Designing a minibinder against mycothiol acetyltransferase

The target is the N-acetyltransferase domain of mycothiol acetyltransferase from Nocardioides sp. The site combines a largely hydrophobic helix face, several β-strands and the loops around them. The 75-residue starting binder lays two helices against the helix face, pairs a strand with the target's strands, and threads a long loop across the surface into a third helix. Every structure and outcome here comes from computation, and none from a binding experiment.

Target sequence: VTVRAFRADSGDAEEVLRVNAAAFAHHPEQGSMDATNLAERMAEPWFDPDGLLLATSAAADGGEQVLGFHWTKVHPGDAGAGAGPGVEVGEVYVVGIDPAAQGRGLGKVLTLAGLHHLAGRGVPEVLLYVESDNRPAIAVYAGLGFTHADDDTHVQYRR

Starting binder: GPEDHERLVPSPELNKEKMEVLFRLLERFLAGEIDVDELVRLMDEEIRSRGFPTDYPDDGLYPIPPEEAERRRRQ

In silico complex, binder last:
């Protein structure tokens, strides 16, 4: 298994679509992302192909198989994003693992790889969205350095 | 009762030293010095040393996509 950035014109888009459909089979909007929707998201000003990370393995035919992806997003420094006006904020935007590859810790590896990319880009804060009652996920993210601290997290106390 | 949270963020600044240990493990993997199974094992050792569990399934790690989170708020 290796981790590398997304490559346009390489078949990576088709593999991301396949893995996304499998990983999000129970999420009607995300799981229904098709080639048109993917192209629209990739056309957004924030899209950075170096921030779309793929976990890959060698296939039996000598090709490459995508096992999972972590799509990062960098928000422009607008108000409400955290560290102040003009400061970029990163996001763990979408993480999808092929069900056939789950149970190996690839979600942790890809999350760490995305955080590494965002840190190399110099963003002072990274956010993600998780339901407040998803204690297993919150515990995993806490082990990776996520927290509910005032200055360094965007915590919304709403229902 | 307390308000529920719909957003969670890490603090790279708050956890800088801890993240640097994990980033160095990742860099060894990216350099081909260790394979992915060894990376996961070493990450889990570090995470456990910090007092956090590591025996959870991968399928619980996905953040809610922004569109899904917005849709759930409207329900």

All mutations are in the binder. Each variant is made from the incumbent, the best design so far, and is compared with it.

1. P12A is predicted to be harmless. The proline, on the binder's strand, only grazes target E125, and alanine only grazes E125 and T147. With so little contact either way, the side chain seems to matter little in this pose. The starting design remains the incumbent.

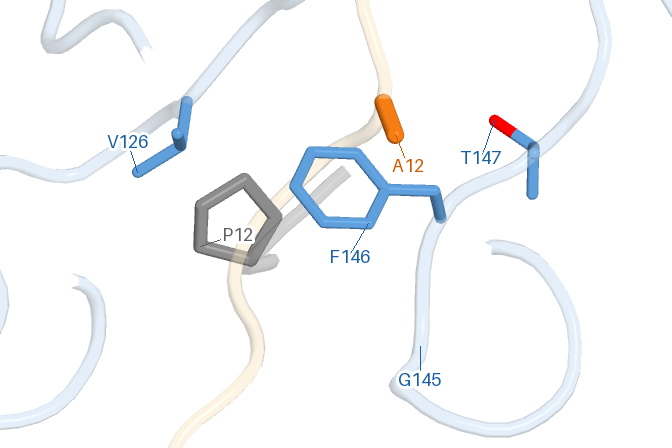
P12A near target V126, F146 and T147, with the old binder laid onto the new pose, the old side chain gray, the new one orange and target residues blue. Each close-up shows one of several predicted models, with close polar atoms joined by dashes; the text counts only contacts that most of the models share.

2. P66R is predicted to be helpful. In the binder's third helix, proline rests on target Y93. Arginine instead lies against target H75, A81 and Y129 and hydrogen-bonds to the A81 backbone, while its own backbone bonds to target E91. Proline has no amide hydrogen to donate, so freeing the backbone may matter as much as lengthening the side chain. P66R is carried forward.

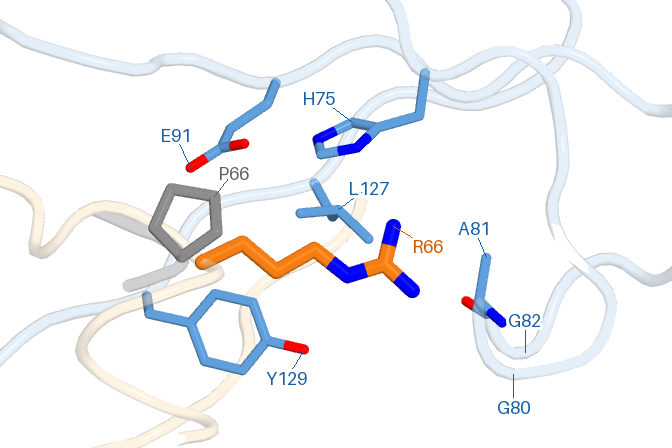
P66R among target H75, A81, E91 and Y129, with the old binder overlaid on the new pose.

3. Together, V40W, R66V and A69L are predicted to be neutral. Tryptophan adds contact with target R104, though binder D37 loses its salt bridge to that residue, and leucine touches target Y129 as alanine does. Valine gives up target A81 but keeps the backbone bond to E91, which suggests that position 66 benefits mainly from losing proline. The incumbent stands.

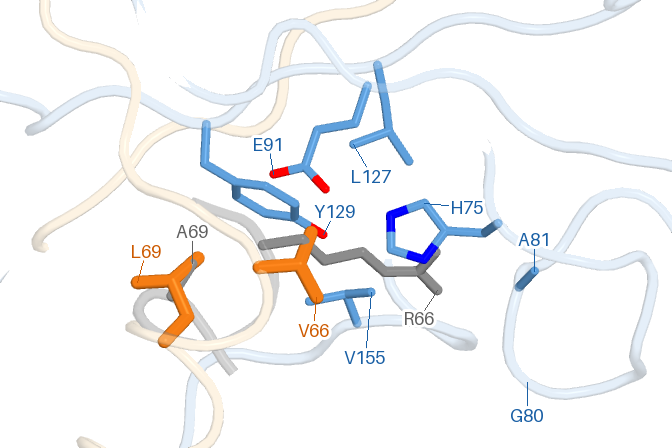
R66V and A69L near target H75, E91 and Y129.

4. P12A, now in the P66R background, is again predicted to be harmless. Alanine settles against target F146, where proline has no lasting contact, but binder D4 and E6 lose their backbone pairing with target S132 and V130. Gain and loss may cancel, and the mutation is not kept.

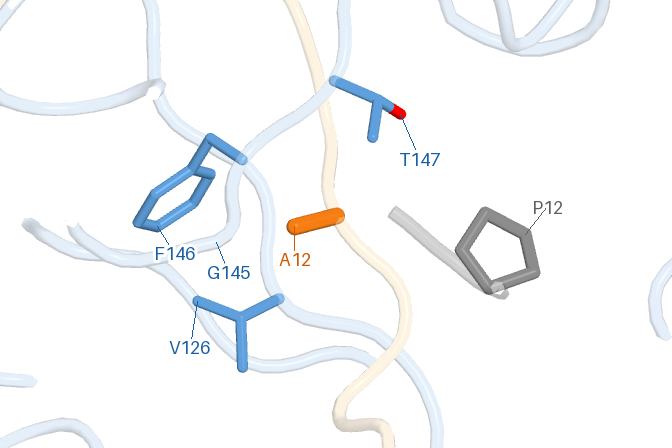
P12A beside target V126 and F146, with the old binder overlaid on the new pose.

5. E6D, F52Y and G60S make no predicted difference. Aspartate adds hydrogen bonds to target S132 and H154 but sits near the like charge of target D152, a possible offset. Tyrosine covers target A142 and G143 just as phenylalanine does, and serine adds contact with target P136. None is retained.

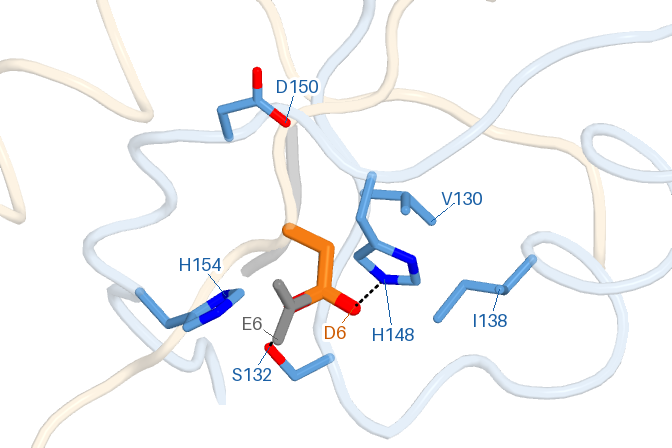
E6D near target S132, H148 and H154.

6. The prediction for Y62R is that it is harmless. In the binder's long loop, tyrosine leans on target F24. Arginine keeps that contact and hydrogen-bonds to target H27, but the bond brings no advantage, perhaps because it competes with water. The incumbent is unchanged.

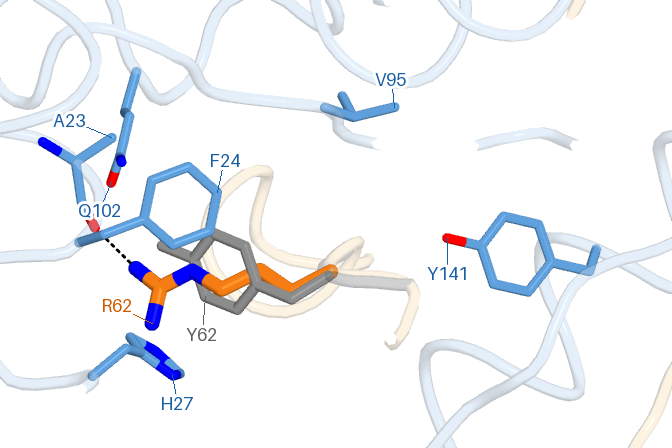
Y62R beside target F24 and H27.

7. Pairing G60F with Y62R is also predicted to be neutral. Position 60 keeps its backbone bond to target N134, but the new ring finds no steady partner. Arginine again reaches target F24 and H27, this time without the hydrogen bond. Neither mutation is adopted.

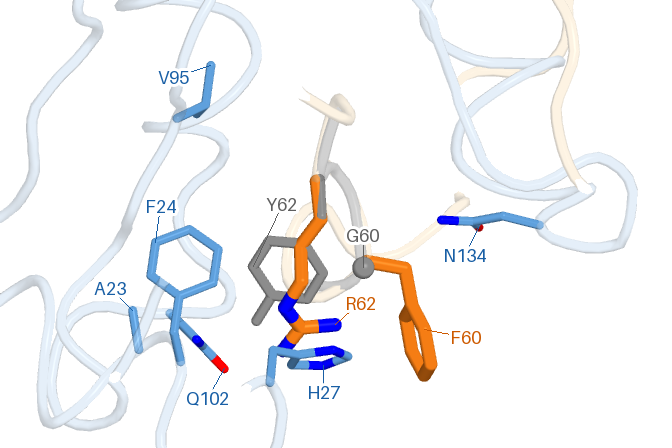
Y62R and G60F near target F24, H27, Q102 and N134.

8. H5P, E6D and R7F are predicted to be harmless as a set. Phenylalanine extends arginine's contact with target Y129 to L127 and H154. Meanwhile, proline loses the backbone bond to target S132, and aspartate lacks glutamate's hydrogen bond to target H148. Packing seems to be traded for hydrogen bonding, and the incumbent stays.

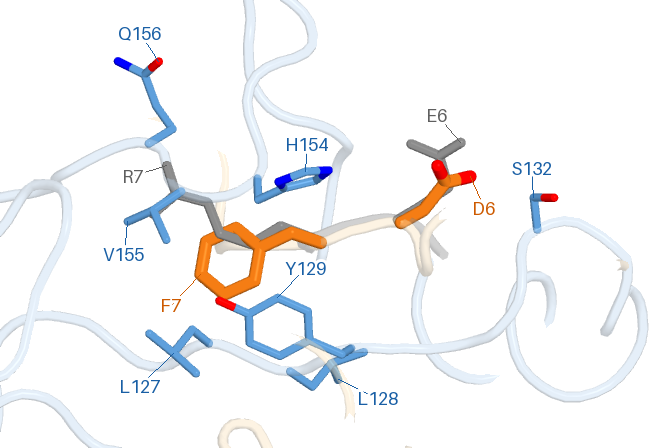
R7F and E6D near target L127, Y129, S132 and H154.

9. R7Y is predicted to be neutral. Tyrosine lies against target Y129 as arginine does, so this contact apparently does not need a positive charge. The mutation is set aside.

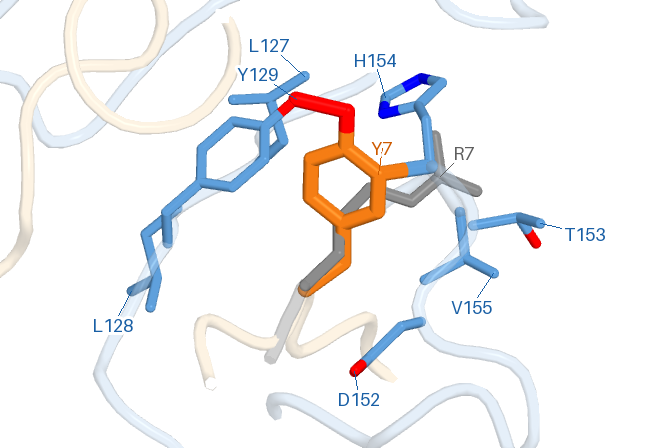
R7Y beside target L127, Y129 and H154.

10. R7M with R71K comes out as harmless in the prediction. Methionine keeps target Y129, adds L127 and A149, and pairs its backbone with A149. Lysine, however, loses the salt bridge from binder R71 to target E29. These effects may balance, and neither mutation is kept.

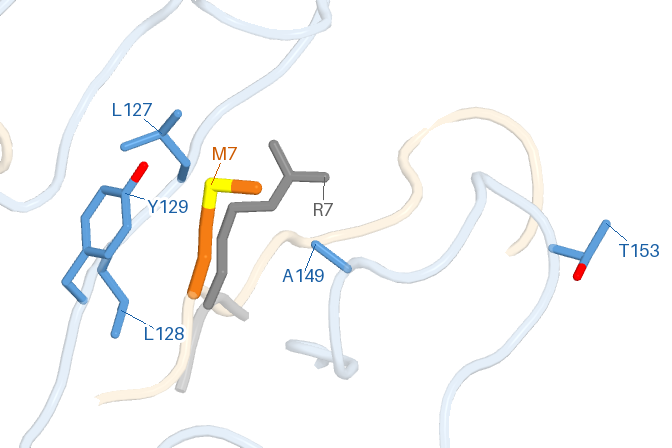
R7M near target L127, Y129 and A149.

11. P2S has no predicted effect. Neither proline nor serine holds a contact with the target from this spot near the binder's N-terminus, so the incumbent remains.

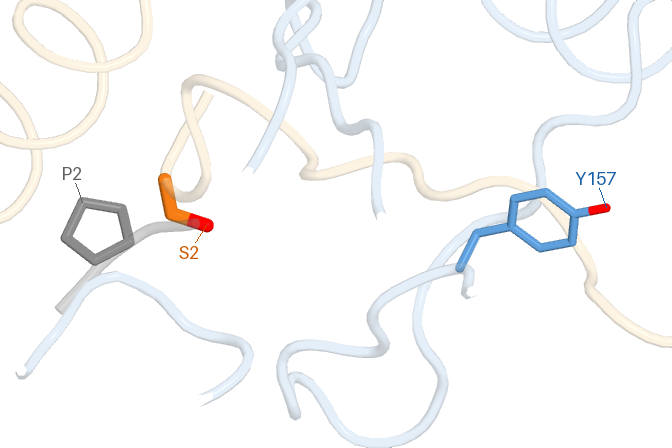
P2S shown with target Y157.

12. R74F is likewise predicted to be harmless. At the far end of the binder's third helix, neither side chain engages the target steadily. The ring appears to have nothing to bury itself against, and it is not carried forward.

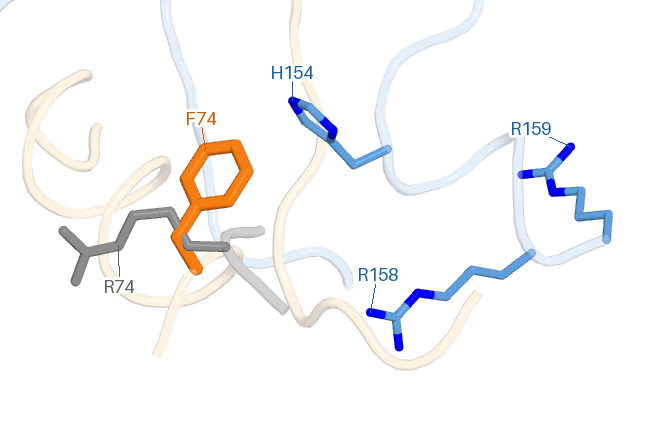
R74F shown with target H154, R158 and R159.

13. R7V and P10F together are predicted to be helpful. Valine keeps target Y129 and adds packing and backbone pairing with A149. Phenylalanine retains proline's contacts with target V126 and F146, reaches L115 and G145, and pairs its backbone with V126. Both new residues suit a β-strand, so better pairing and greater hydrophobic burial are plausible reasons, though neither mutation is tested alone. This variant becomes the incumbent.

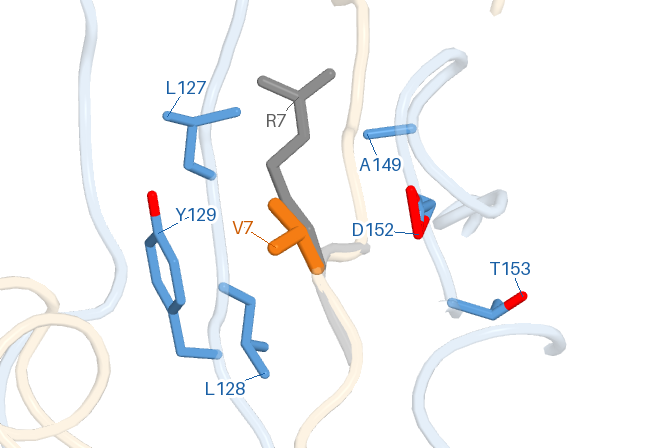
R7V beside target Y129 and A149.

14. Combining P12A, Y56E and G60F is predicted to be helpful. Alanine exchanges proline's contact with target A119 for packing against F146 and backbone pairing with V126. Position 56 moves from target V140 to P136, and the new ring at 60 meets target Q102 while the backbone bond to N134 persists. The pose also shifts, and the strand slides by two residues: binder E6 now pairs with target S132, binder L8 with target V130, and binder F10 with target L128. Since P12A and G60F bring no gain in earlier variants, the benefit may depend on the background or the combination. All three mutations enter the incumbent.

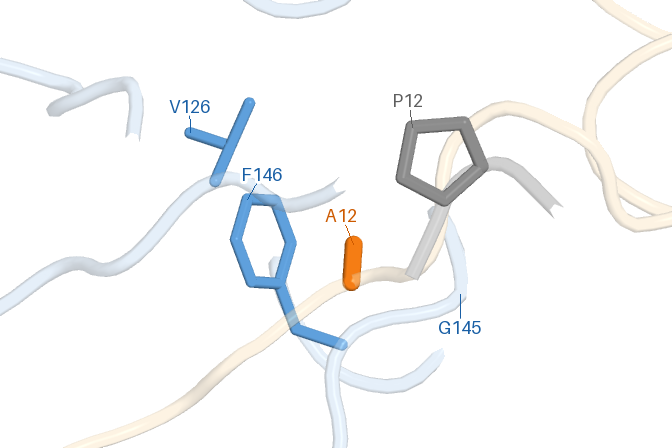
P12A near target V126, G145 and F146, with the old binder overlaid on the new pose.

15. V36I and P63N are predicted to be neutral together. Isoleucine extends valine's contact with target V1 to L106 and V109. Asparagine gives up proline's packing against target V92, V94 and V95, but hydrogen-bonds to Y141 and the V92 backbone. The new contacts may make up for those lost, and the incumbent holds.

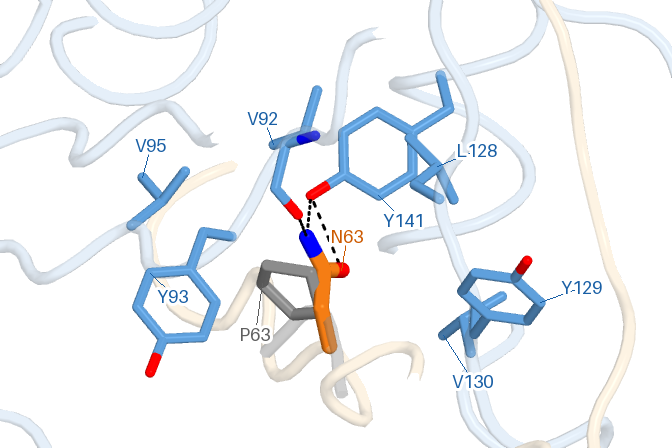
P63N among target V92, V95 and Y141.

16. F10P with F60E is predicted to be harmful. Proline still pairs with target L128 but no longer reaches I138 or T147, and neighbouring binder V9 loses its backbone pairing with target A149. Glutamate at 60 leaves target Q102 for P136. A less well anchored strand is a likely contributor, although the loss of either ring could be responsible. The variant is dropped.

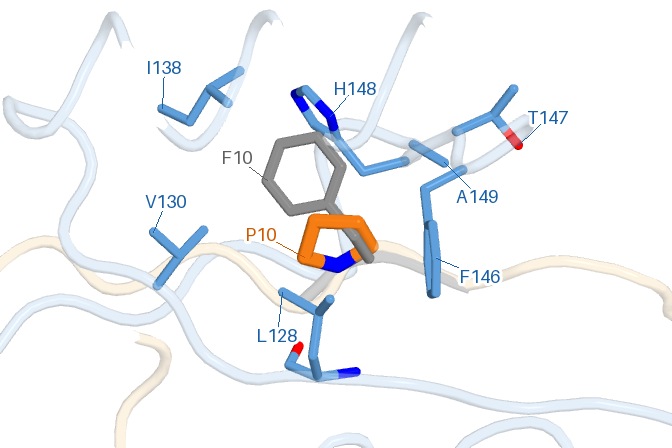
F10P among target L128, I138, F146 and T147.

17. Y62R, tried in the shifted pose, is still predicted to be harmless. Arginine keeps target H27 and forms a salt bridge with E131, but loses tyrosine's contact with target F24 and its hydrogen bond to the A23 backbone. The exchange looks even, so tyrosine stays.

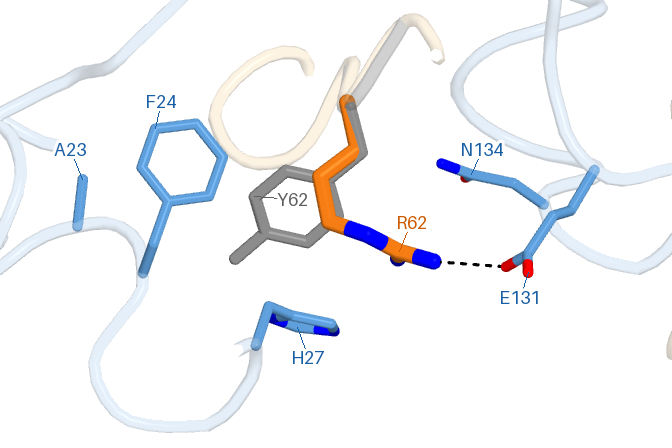
Y62R near target A23, F24, H27 and E131.

18. As a group, H5L, E56V and R73Y are predicted to be harmful. Histidine and arginine only brush the target, whereas leucine meets target E131 and D133 and tyrosine meets H154. Valine keeps target P136 and adds A139 and V140. Elsewhere, binder V9 loses its pairing with target A149, and binder P57 and F60 come away from target P136 and Q102. These losses, or placing leucine against acidic side chains, may outweigh the added packing. The incumbent is retained.

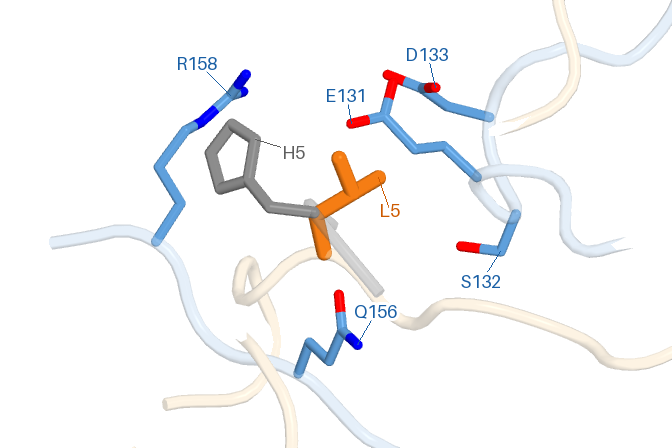
H5L beside target E131, S132 and D133.

19. P63Y is predicted to be harmful. Proline nestles against target V92, V94 and V95, whereas tyrosine merely skims Y93 and V94. Binder F60 also loses its hold on target Q102 and N134, suggesting that the bulky ring fits poorly and displaces the loop. Proline stays.

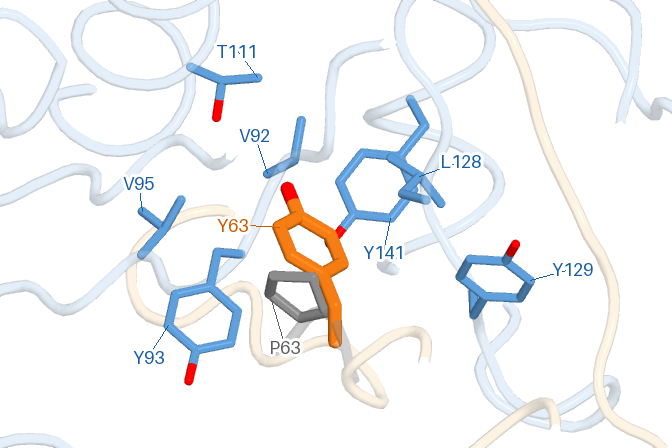
P63Y near target V92, Y93 and V95.

The best design is variant 14, which carries R7V, P10F, P12A, Y56E, G60F and P66R. It is predicted to be far better than the start, and its interface is modelled with confidence.

Final binder: GPEDHEVLVFSAELNKEKMEVLFRLLERFLAGEIDVDELVRLMDEEIRSRGFPTDEPDDFLYPIPREEAERRRRQ

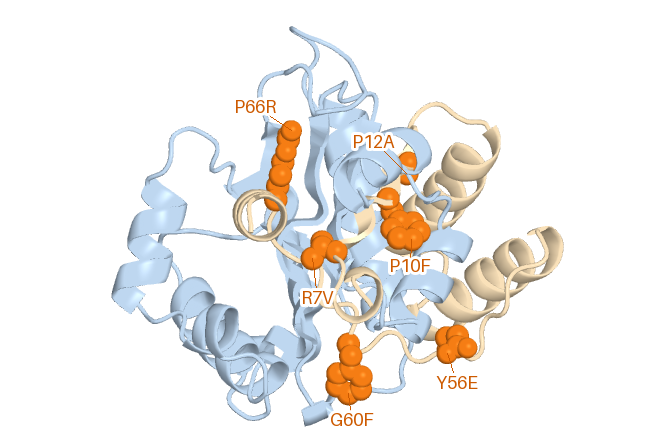
The final complex, with the target pale blue, the binder pale orange and side chains that differ from the start as orange spheres.

Against this target, the predictions favor a binder strand, around positions 6 to 12, that pairs with target V126, L128, V130 and S132 on one side and T147 and A149 on the other. The favored strand has valine at 7, alanine at 12 and a large hydrophobic residue at 10, facing target L128, I138 and F146. Binder L22, F23, L26, L39 and M43 cover the target helix around V109 and L112, and binder D44 forms a salt bridge with target K108. These helical positions are never mutated, so their value is inferred from contacts alone.

In the binder's loop, D58 and L61 supply hydrogen bonds and packing, and the predictions favor phenylalanine at 60 in the shifted pose and a compact residue at 63. Position 62 accepts tyrosine or arginine, while 66 seems to need a backbone free to bond with target E91. The predictions argue against proline at 10 or 66, a bulky ring at 63, and added hydrophobic contact that comes at the cost of strand pairing or the seating of the loop.